# Fitting a minibinder to a hydrophobic patch with a charged rim

This site on a bacterial carrier domain-containing protein posed a mixed chemical problem: exposed methionine, isoleucine and alanine side chains lay among several carboxylates and an arginine. A binder had to cover greasy surface without stranding those charges away from water.

The target sequence: MTIEEKITLIAETLDTDQDNIKPDAELKSIEEWDSMGVISTIAMLDRKFGKILSAEQIEELKTVQDILNLMI

The starting 80-residue minibinder: PSEEERDEREFLELLREAIESGDPREYFGKILRYLRRYKKRHGIDESIIEMGADYYLEGRDEELREFYAYLAEEVEEDLQ

All complexes were modeled, so the structures and binding outcomes were predictions rather than measurements. The binder met the target through helices 2 and 3, and each mutant was built on the baseline, the best design up to that point.

## R to L at position 36

Binder R36, on helix 2, lay against target D15 and M36, salt-bridged D34 and hydrogen-bonded to the E32 backbone. With leucine there, the binder was expected to bind less avidly than the baseline. No reliable pose emerged, but leucine could supply neither polar interaction, a likely reason for the loss.

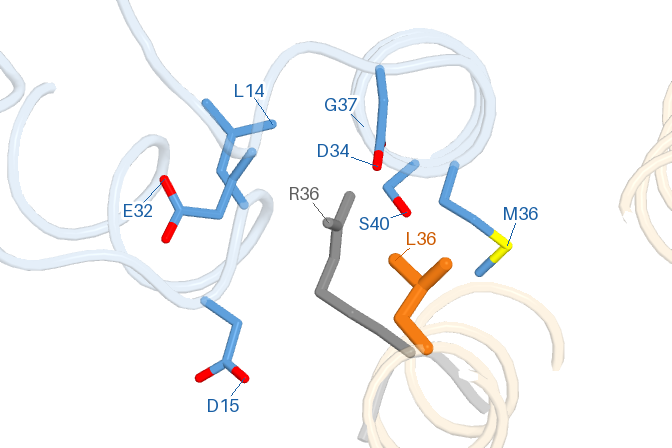
R to L at position 36 overlaid on the earlier pose, with the old side chain gray, the new one orange, and target L14, D15, E32, D34, M36, G37 and S40 blue. Dashes in these pictures mark polar contacts in a single prediction; a bond that most other predictions lack is treated as absent in the text.

## R to Y at position 36

Tyrosine next replaced the same arginine, the partner of target D34 and E32. The predicted grip loosened, and the binder's placement was again uncertain. Bulk and a hydroxyl apparently could not stand in for a charged guanidinium group.

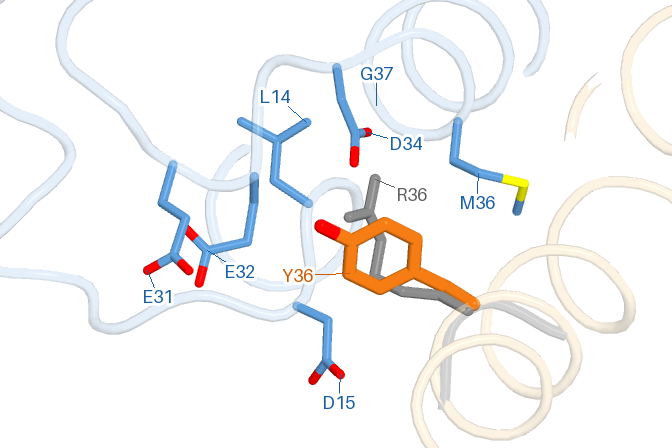
R to Y at position 36 overlaid on the earlier pose, with target L14, D15, E31, E32, D34, M36 and G37.

## M to I at position 51

Binder M51, on helix 3, had no consistent target contact. With isoleucine, predicted affinity held about level. The new residue also stayed off the interface, probably explaining the indifference, and the mutation was not kept.

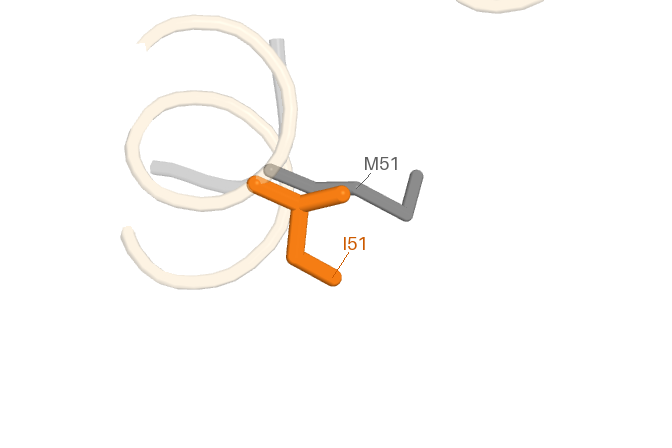
M to I at position 51, with no target residue near enough to draw.

## E to R at position 26

Binder E26, on helix 2, rested against target R47 in a salt bridge. The arginine mutant was predicted to associate about as readily as the baseline, which stayed unchanged. R26 still touched R47 despite their like charges, suggesting that the original bridge contributed little.

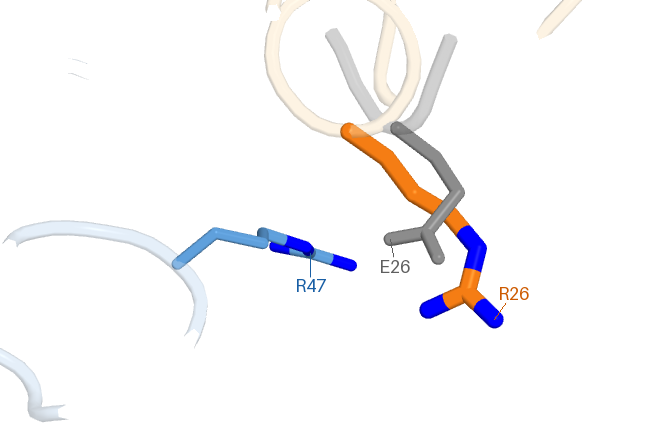
E to R at position 26, with target R47.

## E to D at position 26

Aspartate shortened the same partner of target R47 by one carbon. The modeled grip was scarcely tighter or looser than before. Packing and salt bridge both survived, so the acids seemed interchangeable, and E26 stayed.

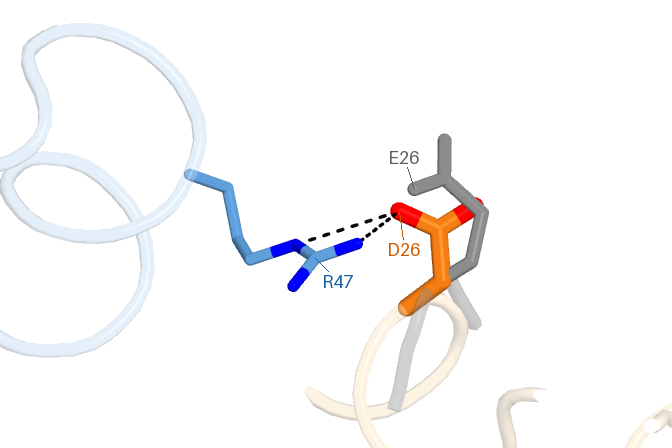
E to D at position 26, with target R47.

## D to Q at position 23

Binder loop residue D23 only grazed target R47. Glutamine left predicted binding about where it was and was not adopted. Q23 made no lasting contact, but there had probably been little to lose.

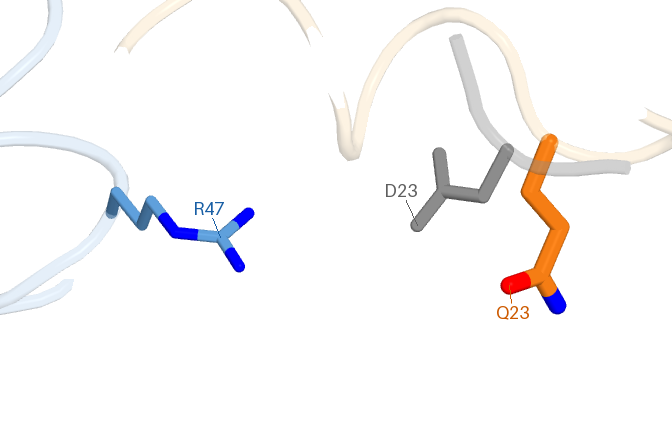
D to Q at position 23, with target R47.

## G to V at position 29

Binder G29, within helix 2, had no stable target contact. The valine mutant was expected to bind more avidly and became the baseline. V29 packed against target A43, while binder R37 gained a salt bridge to target D15 and binder E46 lost its hydrogen bond to target S35. Valine plausibly filled a gap over the hydrophobic patch, and replacing flexible glycine may have steadied the helix.

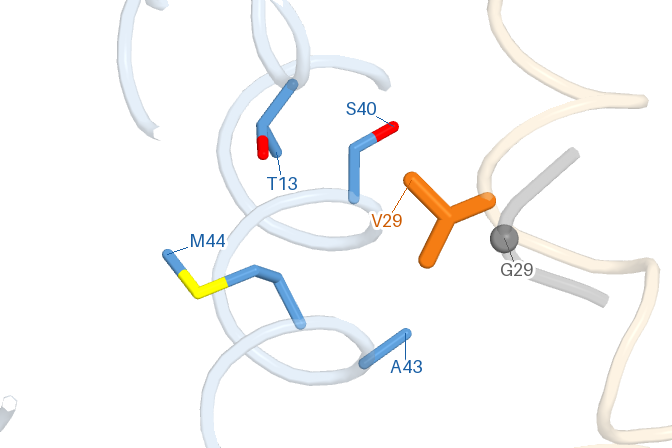
G to V at position 29, with target T13, S40, A43 and M44.

## I to V at position 31

Binder I31, also on helix 2, lay off the interface. With valine, the computed grip tightened, and the mutation was carried forward. V31 made no regular contact either, although binder E46 regained its bond to target S35. The contacts gave no clear explanation; the binder's helices may have settled differently.

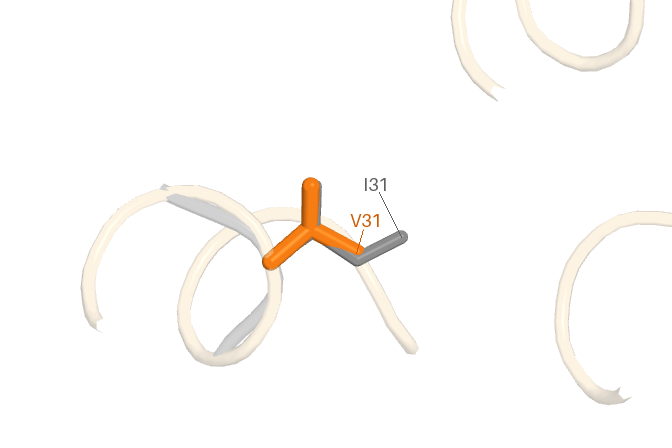
I to V at position 31, with no target residue near enough to draw.

## L to M at position 32

Binder L32 sat against target M36, I39 and S40. With methionine, predicted affinity increased, making this the baseline. Oddly, M32 only brushed M36 and S40, and the bond to target S35 disappeared again, but binder L57 now reached target I39. The flexible, unbranched chain may have let helix 3 seat better.

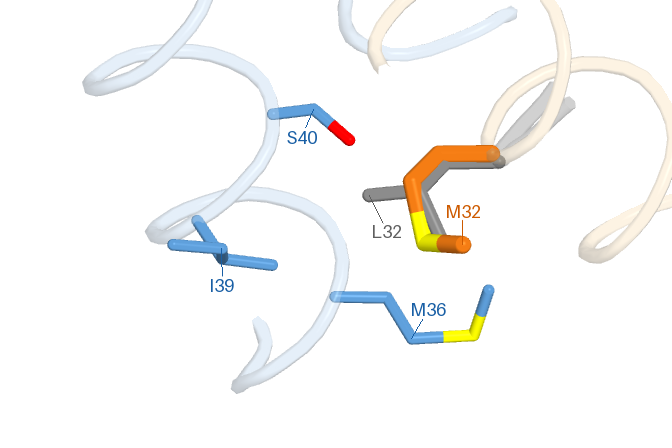
L to M at position 32, with target M36, I39 and S40.

## L to F at position 35

Binder L35, on helix 2, leaned on target M36. The phenylalanine mutant was predicted to associate far less readily than the baseline. F35 still touched M36, but binder E46 now sat near the like charge of target D34. The rigid ring may have distorted the local fit.

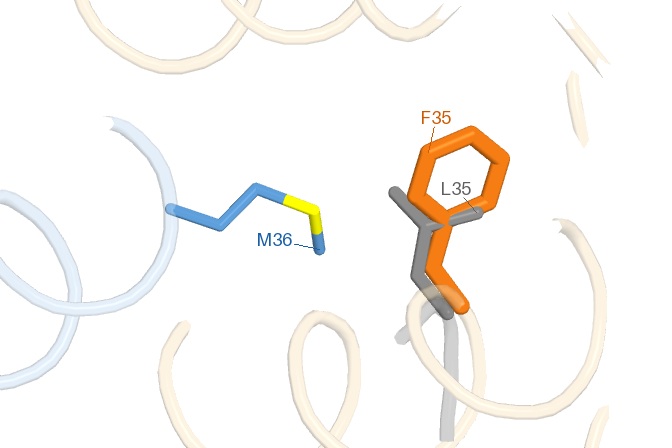
L to F at position 35, with target M36.

## R to T at position 36

By now, binder R36 hydrogen-bonded to the backbones of target L14 and E32, packed against E32 and M36, and bridged to D34. The threonine mutant's predicted grip was far looser than before. It yielded no trustworthy pose; a short, neutral side chain presumably could not span that network.

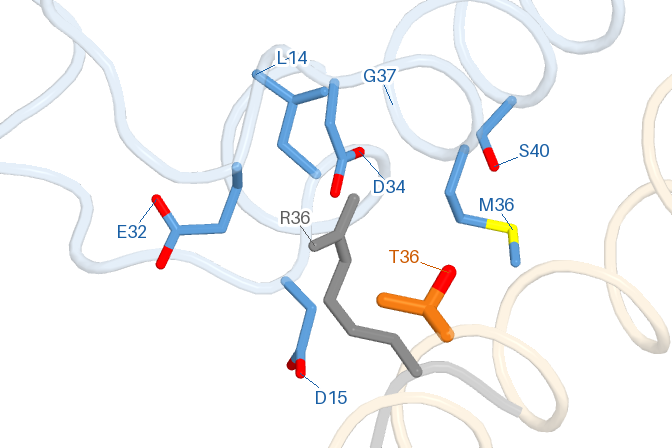
R to T at position 36, with target L14, D15, E32, D34, M36, G37 and S40.

## L to M at position 35

Methionine replaced binder L35, the neighbor of target M36. This shifted predicted binding sharply for the worse. M35 kept that contact, so the contacts did not explain the drop. Leucine's branched shape may have mattered more than hydrophobicity alone.

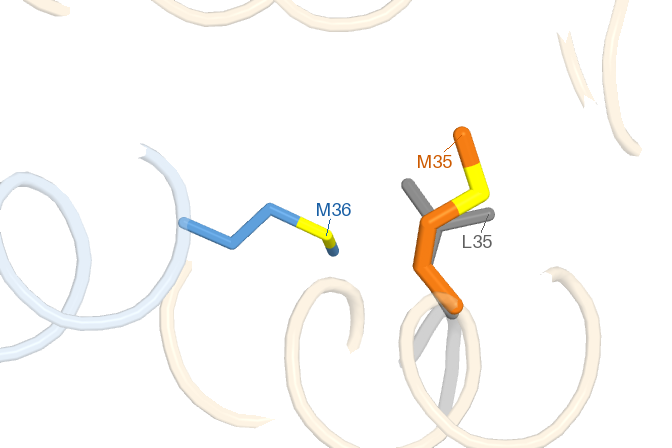
L to M at position 35, with target M36.

## V to P at position 29

In this baseline, binder V29 covered target T13, A43 and M44. The proline mutant was expected to bind far less avidly. P29 reached only A43, while binder R33 lost target D15 and binder L57 lost target I39. Lacking a backbone NH, proline probably disturbed helix 2 as well as covering less surface.

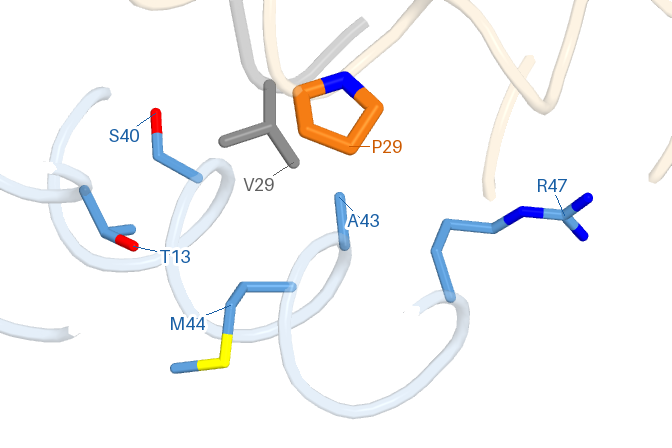
V to P at position 29, with target T13, S40, A43, M44 and R47.

## R to K at position 36 and Y to L at position 56

Binder R36 held its network around target D34, while Y56, on helix 3, touched target A43 and hydrogen-bonded to D46. With lysine and leucine in their places, the modeled grip loosened greatly. K36 and L56 still packed against target M36 and A43, respectively, but their polar links vanished. Either loss could have been responsible.

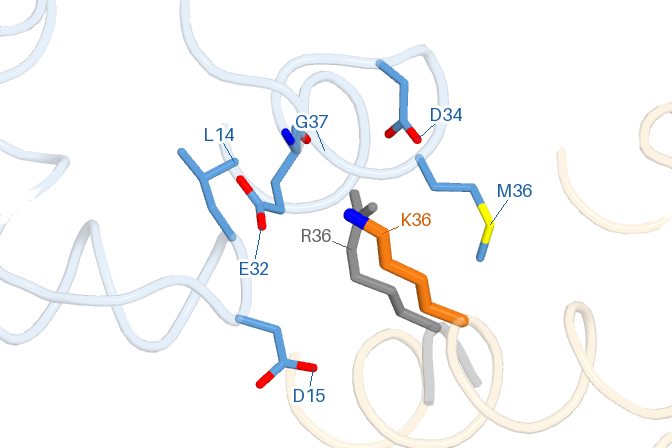
R to K at position 36, with target L14, D15, E32, D34, M36 and G37.

## Y to K at position 56

Here binder Y56, the partner of target A43 and D46, was changed alone. With lysine, predicted affinity decreased steeply. No dependable pose was found, but a positive charge apparently could not replace a ring that both packed and positioned a hydrogen-bond donor.

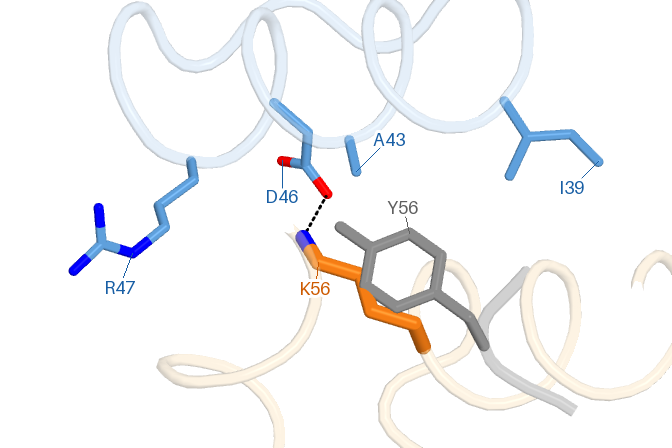
Y to K at position 56, with target I39, A43, D46 and R47.

## F to I at position 28 and R to A at position 37

On binder helix 2, F28 covered target I39 and A43, and R37 paired with target D15. The double mutant was predicted to associate about as readily as the baseline and was not kept. I28 retained only I39, and A37 had no persistent contact. New packing, binder M32 on target I39 and binder V29 on target S40, may have compensated, although V29 also left A43 and M44.

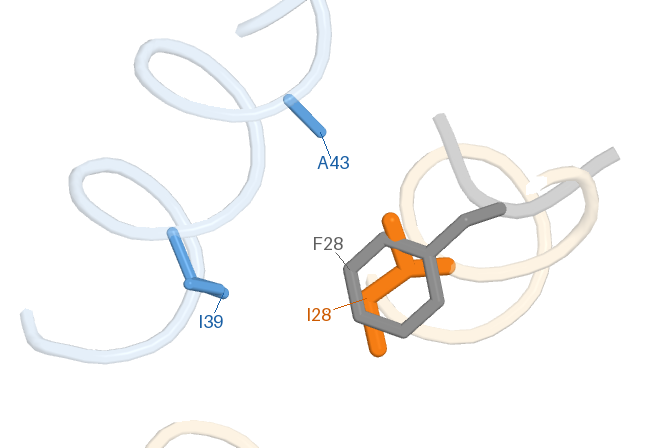
F to I at position 28, with target I39 and A43.

## L to A at position 35

Alanine trimmed back binder L35 where it met target M36. The computed grip was looser than before. A35 hardly reached M36, and although binder K39 moved onto that methionine, it apparently could not make up for the missing leucine.

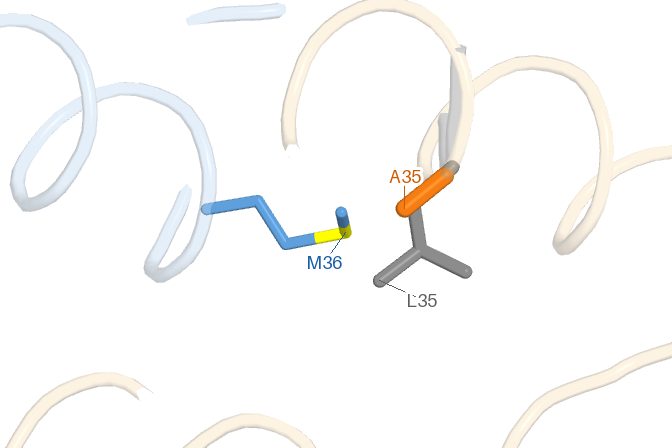
L to A at position 35, with target M36.

## E to D at position 26 and E to L at position 74

Binder E26 bridged to target R47, while E74, on helix 4, lay outside the interface. Together, the mutations shifted predicted binding favorably, and both entered the baseline. D26 kept the bridge and L74 made no sustained contact, leaving the gain unexplained. Aspartate's earlier neutrality hinted at a role for L74, but that test used a different baseline, so neither could take sole credit.

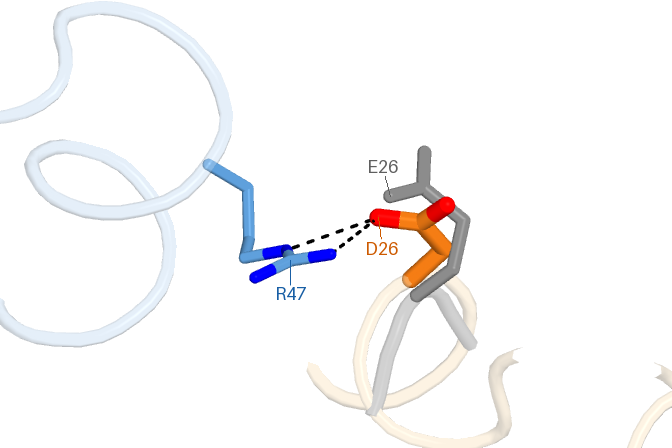
E to D at position 26, with target R47.

## F to Y at position 28 and V to S at position 29

Binder F28 and V29 together covered target T13, I39, A43 and M44. With tyrosine and serine, the binder was expected to bind far less avidly than the baseline. Y28 kept only I39, and S29 traded its packing for a hydrogen bond to the target S40 backbone. Hydroxyls probably suited this greasy surface poorly, though the two effects could not be separated.

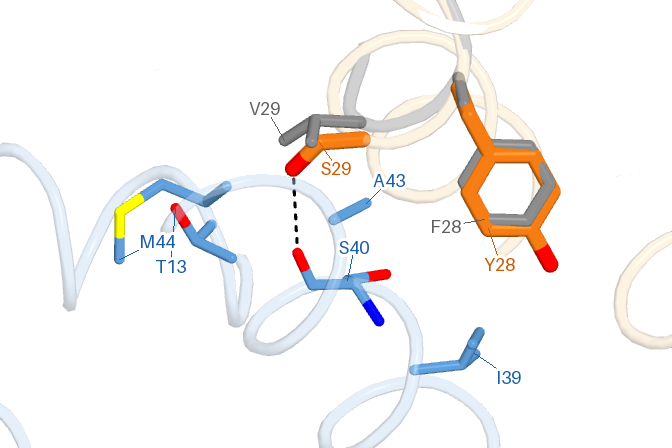
V to S at position 29 and F to Y at position 28, with target T13, I39, S40, A43 and M44.

## The final design and what this target wanted

The best design overall: PSEEERDEREFLELLREAIESGDPRDYFVKVMRYLRRYKKRHGIDESIIEMGADYYLEGRDEELREFYAYLAELVEEDLQ

It carried E to D at position 26, G to V at 29, I to V at 31, L to M at 32 and E to L at 74, and its predicted binding was far better than the starting design's.

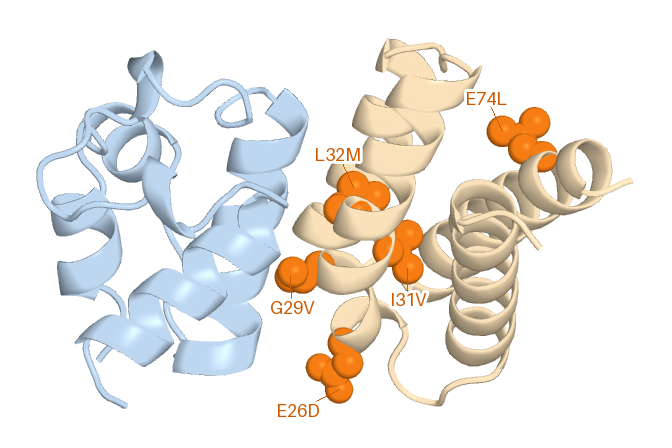
The final complex, with the target pale blue, the binder pale orange and the mutated side chains as orange spheres.

The predictions favored a hydrophobic center held between two polar anchors. One was binder R36, engaging target D34 and the nearby backbone; the other was binder Y56, spanning target A43 and D46. Between them, the models preferred a compact nonpolar valine at binder position 29 and specifically leucine at 35, against target M36. Binder F28, I49, A53 and L57 completed the cover over target M36, I39 and A43. Valine at binder position 31 and methionine at 32 helped despite little direct contact, while the charge at 26 appeared negotiable.

The predictions argued against replacing either anchor, reshaping L35, putting proline at 29, or making positions 28 and 29 more polar together.